The target was threonine dehydrogenase from Pseudomonadota, or possibly one domain of it.

Target sequence: MKWRYSLRWKLPRTPCPGPHELVSEVVEAGQQAPESVMSRWVAGAGYAVCVDFLDERQVRRWSDERKAAVRRRNLERRVNRIAPLFADELIERELENRPDYFRGKSAW

Starting binder, a 90-residue minibinder: SLTVEEAFRILKEKEIDVHMIIDYDDDDGEYEITVTLTNKNGETTTFEFLIEEGPDDFDFEDPESVDVKDPKQIIKFAEKIIVYAVAELQ

Backbone model:
């Protein structure tokens, strides 16, 4: 089973929006998204949120290459935040410890 | 670390809209997430996440416990991801 949520947080530069309805076709093994979706205001921020649940036929899995790129980028960001002076060594160690993971294969 | 309220205050001060796409496939049991931040000039910044490797500072609730048929749970899950994205923007 594959699905997608598309969520949008928008500032109401015009009149404050009322509750938003789910405005998408929902296809998930013969089920539909919940019957109601309400706009959500974050205290002090004034954002409205719109939620769409989309047909699984339109959901495409990320390629192994895209997963590998994202996993590598996230590792680099994390390591450079925590230990910037040792980042190259720590990154290399992680790549060697989990080579299939960083090639975009299953996390299992 | 930022709270959800603090993250949205920062977004509002910068006049940033958020678009998040959460893709799921139960065969692999993973979430493929794209967060696009758009400023008032239409300029965008995009963050991409795989739920299997969250940031160390990002305290995910158990991702397998999220009820995807409940929009409130999906929004709450997404808010935690937005906090991370805003912290990276800073």
């Amino acid at each position: 089973m594959k699905w997608r949520y598309s969520l949008r947080w928008k500032l109401p530069r015009t009149p404050c929006p009322g509750p938003h309805e789910l405005v998408s076709e929902v296809v998930e093994a013969g089920q539909q998204a919940p019957e109601s979706v309400m706009s959500r205001w974050v205290a002090g921020a004034g954002y409205a949120v719109c939620v769409d649940f989309l047909d699984e036929r339109q959901v495409r899995r990320w390629s192994d290459e895209r997963k590998a790129a994202v996993r590598r980028r996230n590792l680099e960001r994390r390591v450079n935040r925590i230990a910037p002076l040792f980042a190259d060594e720590l990154i290399e160690r992680e790549l060697e410890n989990r080579p299939d993971y960083f090639r975009g294969k299953s996390a299992w | 670390s930022l709270t959800v309220e603090e993250a949205f205050r920062i977004l509002k001060e910068k006049e940033i809209d958020v678009h998040m796409i959460i893709d799921y496939d139960d065969d692999d049991g993973e979430y493929e997430i794209t967060v696009t931040l758009t400023n008032k000039n239409g300029e965008t910044t995009t963050f991409e996440f795989l739920i299997e490797e969250g940031p160390d500072d990002f305290d995910f609730e158990d991702p397998e416990s999220v009820d995807v048929k409940d929009p409130k749970q999906i929004i709450k899950f997404a808010e935690k991801i937005i906090v991370y994205a805003v912290a990276e923007l800073q």

The site had two parts. A strand of the target, from K2 to K10, paired with the binder's first strand, while the binder's helices covered target L7, W9 and Y47. Nearby, target R61, W62 and a basic helix carrying R66, K67, R71 and R73 faced the binder's second and third strands.

All structures and binding outcomes here are computed predictions, with no measured affinity behind them. Each step mutated the working design, the best so far, and was compared with it.

## Step 1: positions 25 and 55

Mutating D to I at position 25 and P to I at position 55 gave a binder that outperformed the start in silico and became the working design. I25 still lay against target K2 and R61 but gave up the salt bridge to R61. In a binder loop, P55 had made no lasting contact, whereas I55 brushed target R98, Y101 and A107, and binder D57 gained a hydrogen bond to target N74. This step alone could not separate the two mutations.

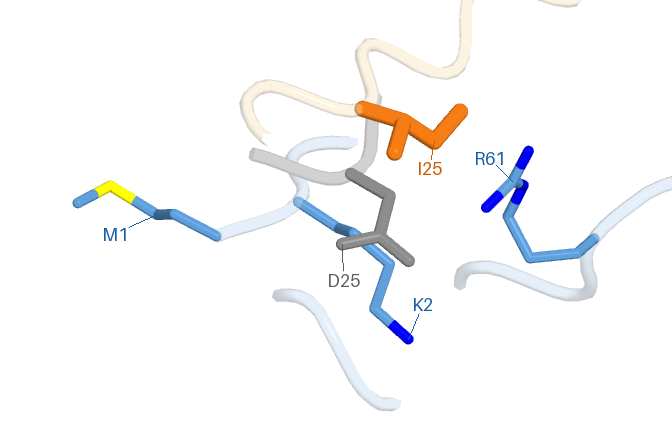
D to I at position 25 near target M1, K2 and R61, with the old side chain gray, the new one orange and target residues blue. Only one of the repeated predictions is pictured each time, with dashes for its possible hydrogen bonds; the text counts only contacts that most of the models share.

## Step 2: positions 25 and 82

With I to M at position 25 and I to Y at position 82, the variant underperformed in silico and was dropped. M25 added target V59 to its neighbors, and Y82, in the second helix, met target W9 as isoleucine had. Binder A78 lost touch with W9, so the larger ring may have crowded that spot, though either mutation could have been responsible.

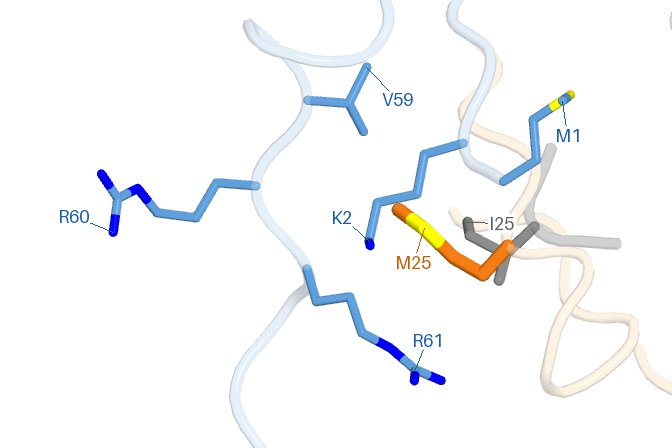
I to M at position 25, with target K2, V59 and R61.

## Step 3: positions 50 and 82

L to A at position 50, together with I to T at position 82, outperformed the working design in silico, and both were carried forward. In the third strand, A50 kept leucine's contacts with target W62, K67 and R71, though not V70. Its backbone hydrogen-bonded to target R71 and Y101 instead of N74, suggesting that a small side chain let the strand settle closer. T82 stayed against target W9 and added a hydrogen bond, which isoleucine's side chain cannot make. Either could have helped.

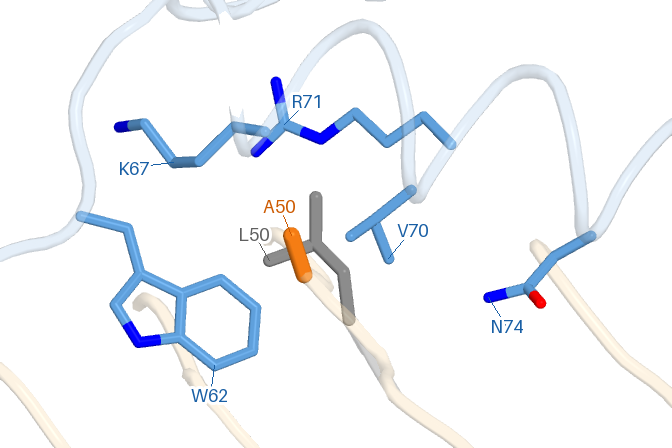
L to A at position 50, with target W62, K67, V70, R71 and N74.

## Step 4: positions 28 and 59

The pairing of D to Q at position 28 and D to E at position 59 matched the working design in silico and was not kept. Both sat in binder loops. Q28 reduced a salt bridge with target R61 to a hydrogen bond, while the longer E59 bridged to target R78 as well as R81. The effects may have canceled, or both been small.

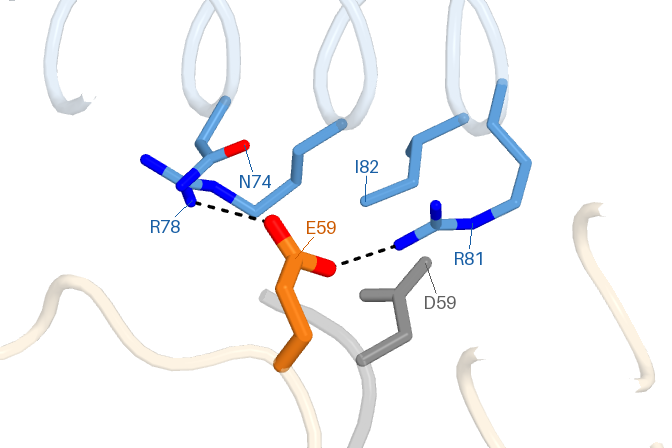
D to E at position 59, with target R78 and R81.

## Step 5: position 30

Changing E to R at position 30 underperformed in silico and was discarded. From the second strand, E30 had formed salt bridges with target R61, K67 and R71. Arginine put a positive charge beside R61 and K67 instead, and its new hydrogen bond to target S106 apparently could not offset the repulsion and lost bridges.

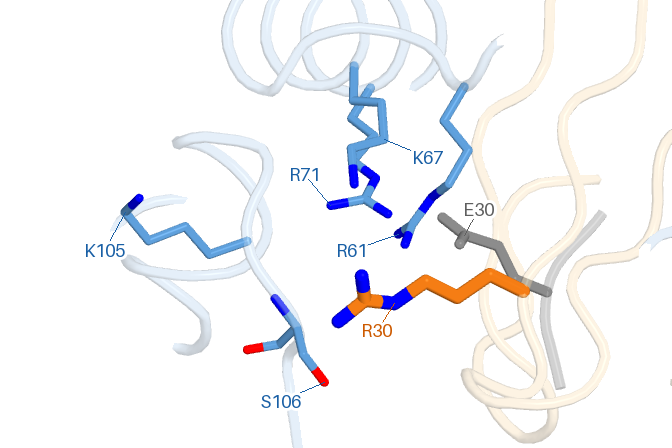
E to R at position 30, with target R61, K67, R71 and S106.

## Step 6: positions 47 and 78

A variant with F to V at position 47 and A to R at position 78 underperformed badly in silico and was set aside. It could not be placed reliably on the target. F47, in the third strand, had rested against target R77, and A78, in the second helix, against target W9. Losing the ring or forcing a long, charged side chain into a hydrophobic spot could each explain this.

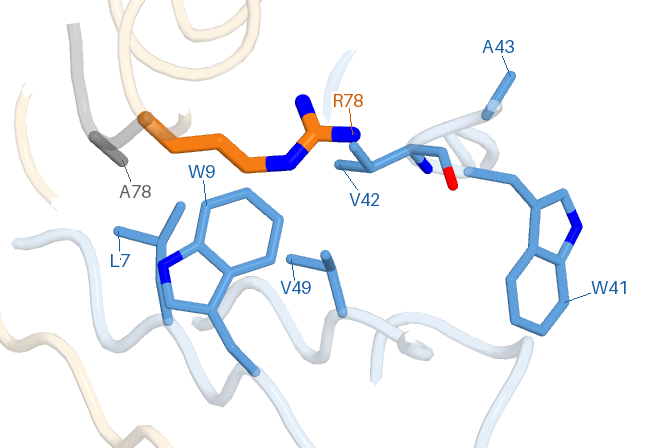
A to R at position 78, overlaid on the earlier design's pose, with target L7 and W9.

## Step 7: positions 48 and 59

Combining E to V at position 48 with D to S at position 59 underperformed by a wide margin in silico and was dropped. The predicted binding mode became uncertain. E48, in the third strand, had touched target W62 and V70 and formed salt bridges with R66 and R73, while binder D59 had paired with target R81. Removing two acids from so basic a face was the likely cause.

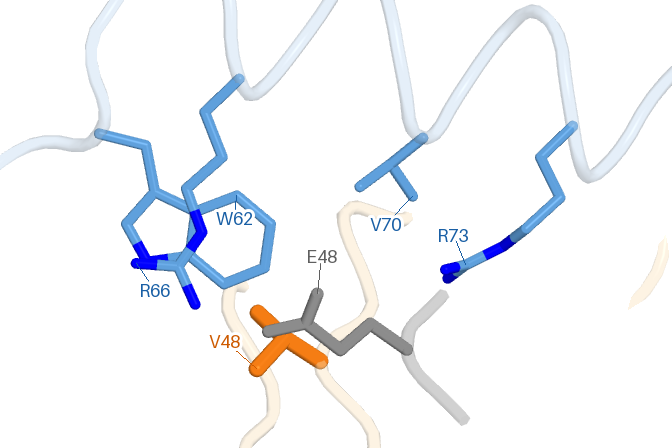
E to V at position 48, with target W62, R66, V70 and R73.

## Step 8: positions 52 and 58

After E to N at position 52 and F to P at position 58, the binder underperformed in silico, and the working design stayed. E52, in the third strand, had hydrogen-bonded to target S106, W108 and the backbone of A107. The shorter N52 bonded to target R71 instead and touched A107. P58 reached target R98 and Y101 while binder I55 lost them, so the loop may merely have swapped contacts as position 52 gave up its network.

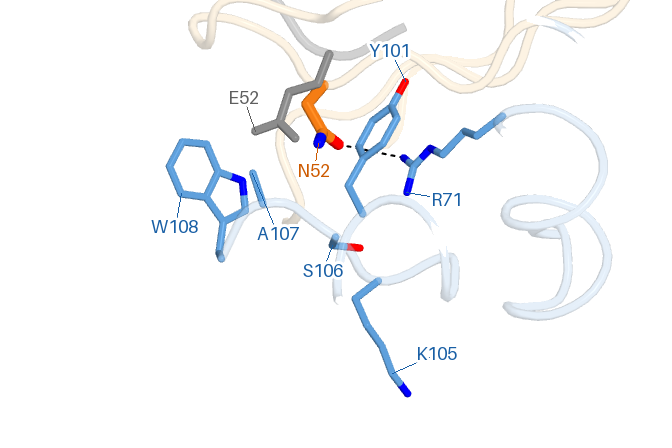
E to N at position 52, with target R71, S106, A107 and W108.

## Step 9: positions 12 and 26

K to R at position 12 plus D to Y at position 26 underperformed severely in silico and was not retained. No trustworthy complex was predicted. K12, in the first helix, had hydrogen-bonded to target Y47, and D26, just past the first strand, to target M1. Both bonds used the binder's backbone, so the old contacts do not explain a loss this large.

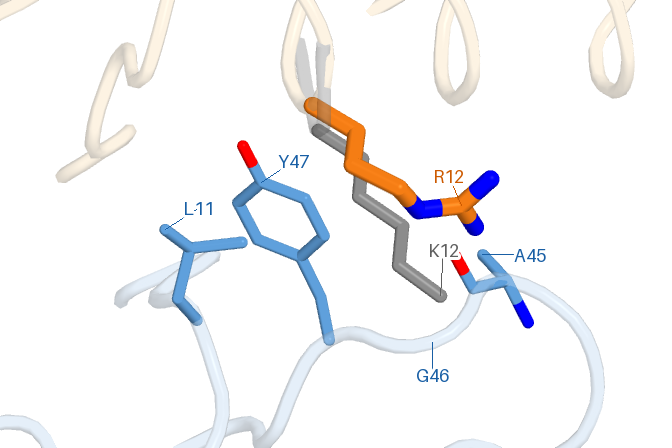
K to R at position 12, overlaid on the earlier design's pose, with target L11, A45 and Y47.

## Step 10: position 50

The single mutation A to V at position 50 underperformed heavily in silico, so alanine stayed. Valine added contact with target V70, but the backbone hydrogen bonds to target R71 and Y101 disappeared, as did those from binder E52 to target S106 and W108. Leucine had been accommodated earlier, so valine's branching close to the backbone may have mattered more than size alone.

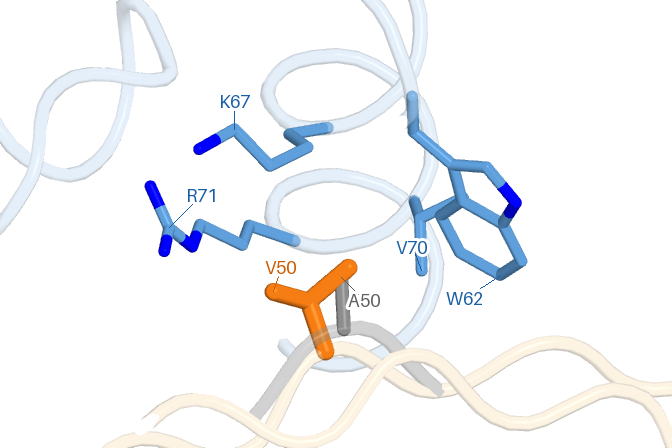
A to V at position 50, with target W62, K67, V70 and R71.

## Step 11: position 55

Replacing I with E at position 55 gave a variant that underperformed in silico and was dropped. In the working design, I55 nestled among target R98, Y101, A107 and W108. Glutamate left that patch and touched only target R78. Despite the many basic residues nearby, this spot seemed to prefer a hydrophobic side chain.

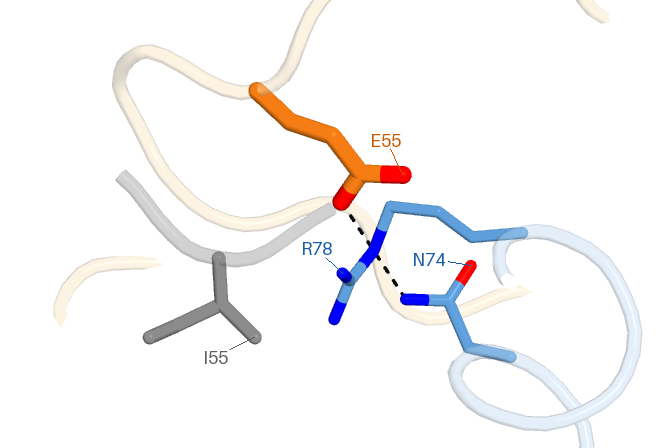
I to E at position 55 near target N74 and R78, with the old binder overlaid on the new pose.

## Step 12: position 22

I to L at position 22 performed on a par with the working design in silico, and isoleucine was retained. This first-strand residue kept its backbone pairing with target Y5, while its side-chain contact moved from target L7 to Y5. Either hydrophobic isomer seemed adequate.

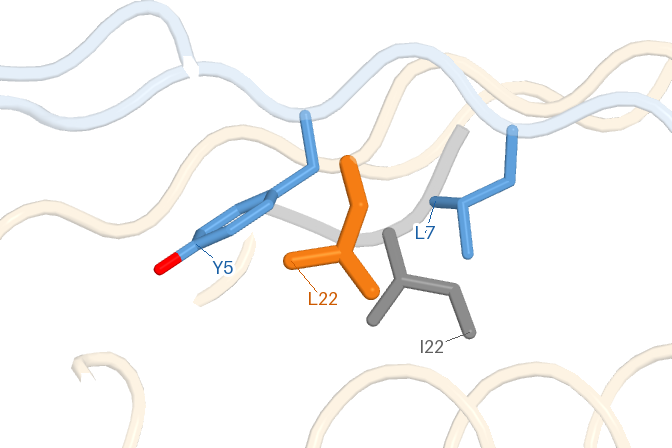
I to L at position 22, with target Y5 and L7.

## Step 13: positions 15 and 88

With E to Y at position 15 and E to F at position 88, the design underperformed sharply in silico and was discarded. In a binder loop, Y15 only grazed target L11 and Y47, where glutamate had rested on L11. F88, in the second helix, still met target R77 but lost the salt bridges to R77 and R81. The binder shifted, and its E30 and E32 lost bridges to target R61, so removing these acids may have disturbed the wider charge network.

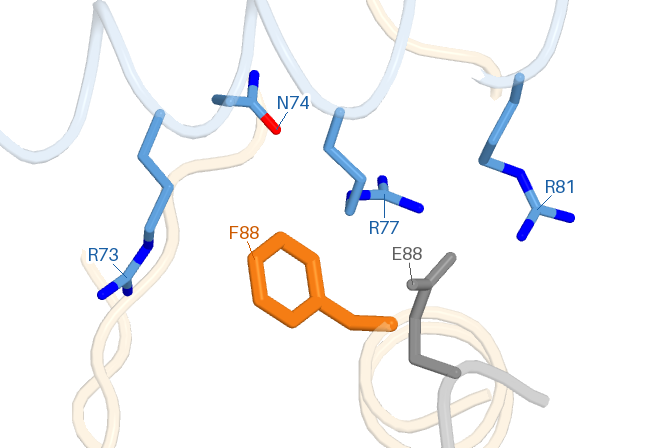
E to F at position 88, with target R77 and R81.

## Step 14: positions 49 and 57

Mutating F to M at position 49 and D to H at position 57 underperformed in silico, and neither was kept. In the third strand, phenylalanine's contact with target N74 gave way to faint ones with W62, V70 and N74. H57 found target E94 and R98 but gave up aspartate's salt bridge to R78 and hydrogen bond to Y101. Either exchange could have been costly.

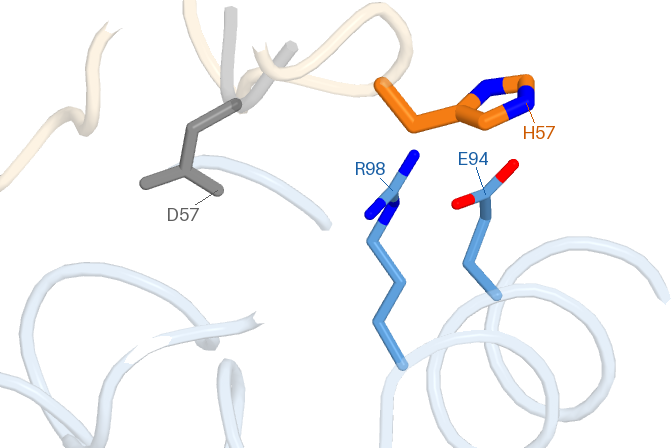
D to H at position 57 near target E94 and R98, with the old binder overlaid on the new pose.

## Step 15: position 23

On its own, D to F at position 23 underperformed drastically in silico and was dropped. The binder's position on the target became doubtful. D23, in the first strand, had lain against target R4 and V59 and formed a salt bridge with R4. A bulky, neutral ring would remove that bridge and might obstruct the strand pairing.

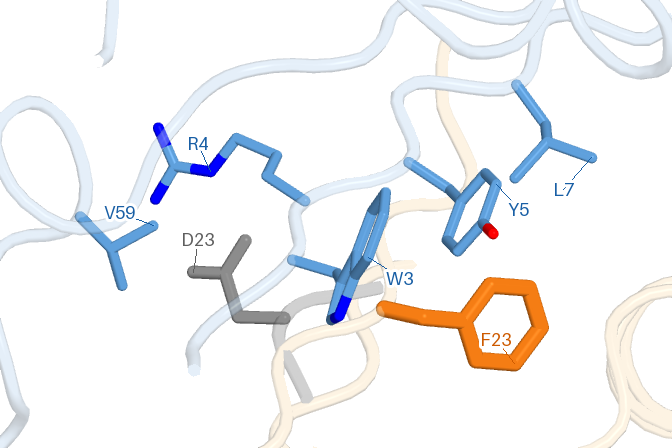
D to F at position 23, overlaid on the earlier design's pose, with target R4 and V59.

## Step 16: positions 26 and 52

A binder carrying D to Y at position 26 and E to P at position 52 underperformed in silico and was set aside. Y26 touched target M1 and K2 but lost the backbone pairing with M1. P52 lay against target Y101 and W108 without glutamate's hydrogen bonds. Both losses plausibly contributed. Unlike in step 9, a complex was still modeled, so Y26 did not always prevent one.

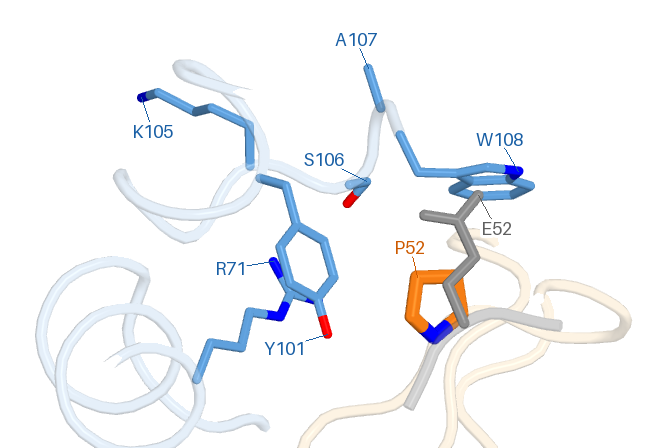
E to P at position 52, with target Y101, S106, A107 and W108.

## Step 17: position 84

Y to M at position 84 underperformed in silico, leaving the working design unchanged. Tyrosine, in the second helix, had only skimmed target R77 and R81, and methionine made no consistent contact. So small a change in contacts does not readily explain the result.

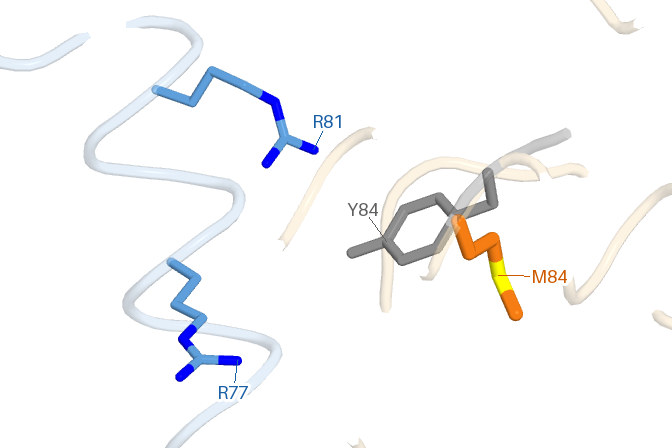
Y to M at position 84, with target R77 and R81.

## Step 18: positions 21 and 48

Together, I to A at position 21 and E to N at position 48 underperformed greatly in silico and were discarded. In the first strand, A21 lost isoleucine's contact with target R4 and just brushed Y5. N48 kept its contacts with target W62, V70 and N74 but lost the salt bridges to R66 and R73. With step 7, this suggested a need for charge at position 48, although neither step isolated it.

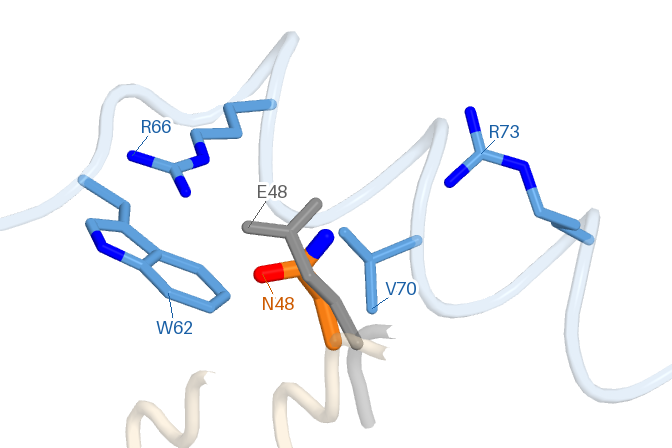
E to N at position 48, with target W62, R66, V70 and R73.

## Step 19: position 25

Changing I to D at position 25 outperformed the working design in silico and was carried forward. Aspartate kept the contacts with target K2 and R61 and restored the salt bridge to R61, a plausible advantage between two basic residues. This suggested that the gain in step 1 had come from I55.

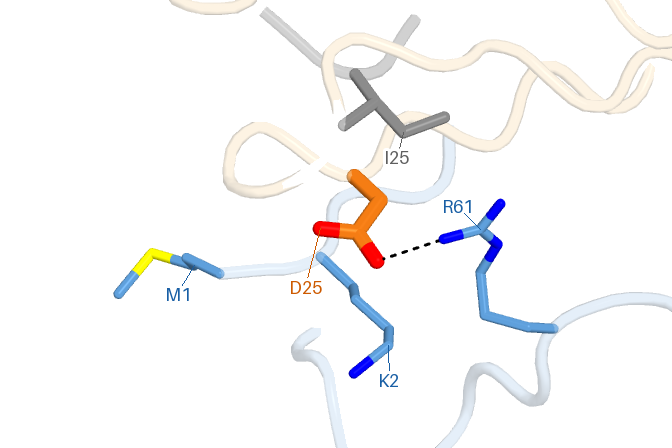
I to D at position 25, with target M1, K2 and R61.

## The resulting design

The design from step 19 was the best overall. It far outperformed the start in silico, with a confidently predicted interface, and differed by L to A at position 50, P to I at position 55 and I to T at position 82.

Final sequence: SLTVEEAFRILKEKEIDVHMIIDYDDDDGEYEITVTLTNKNGETTTFEFAIEEGIDDFDFEDPESVDVKDPKQIIKFAEKITVYAVAELQ

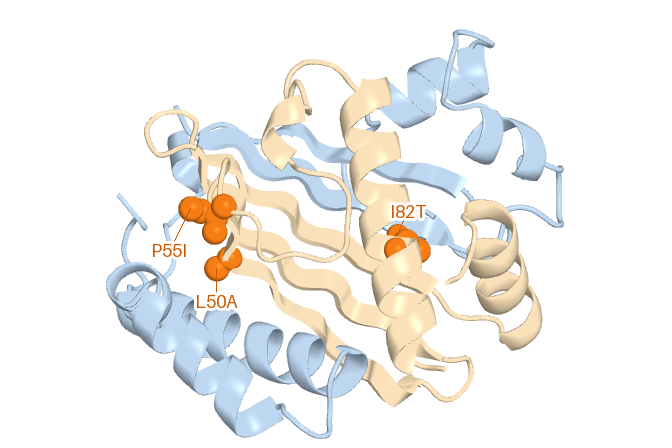
The whole final complex, with the target pale blue, the binder pale orange and side chains that differ from the start as orange spheres.

## What the predictions favored

The predictions favored a binder whose strand, from V18 to D26, paired with the target's opening residues, with acids facing the target's basic side chains. Single mutations supported binder D23 against target R4, D25 against R61, and E30 against R61, K67 and R71. Paired mutations pointed less firmly to binder E48 against target R66 and R73, D57 near R78, and E88 against R77 and R81.

Elsewhere, they favored alanine at binder position 50, hydrophobic isoleucine at 55 beside target Y101, and tyrosine over methionine at 84, while 22 accepted isoleucine or leucine. On weaker evidence, position 52 suited a glutamate that hydrogen-bonded to the target's tail, and target W9 suited small neighbors at binder positions 78 and 82, with threonine at 82 adding a hydrogen bond.

They disfavored positive charge at position 30, an aromatic ring at 23, valine at 50, glutamate at 55, and stripping acids from the surface facing the target's arginine-rich helix.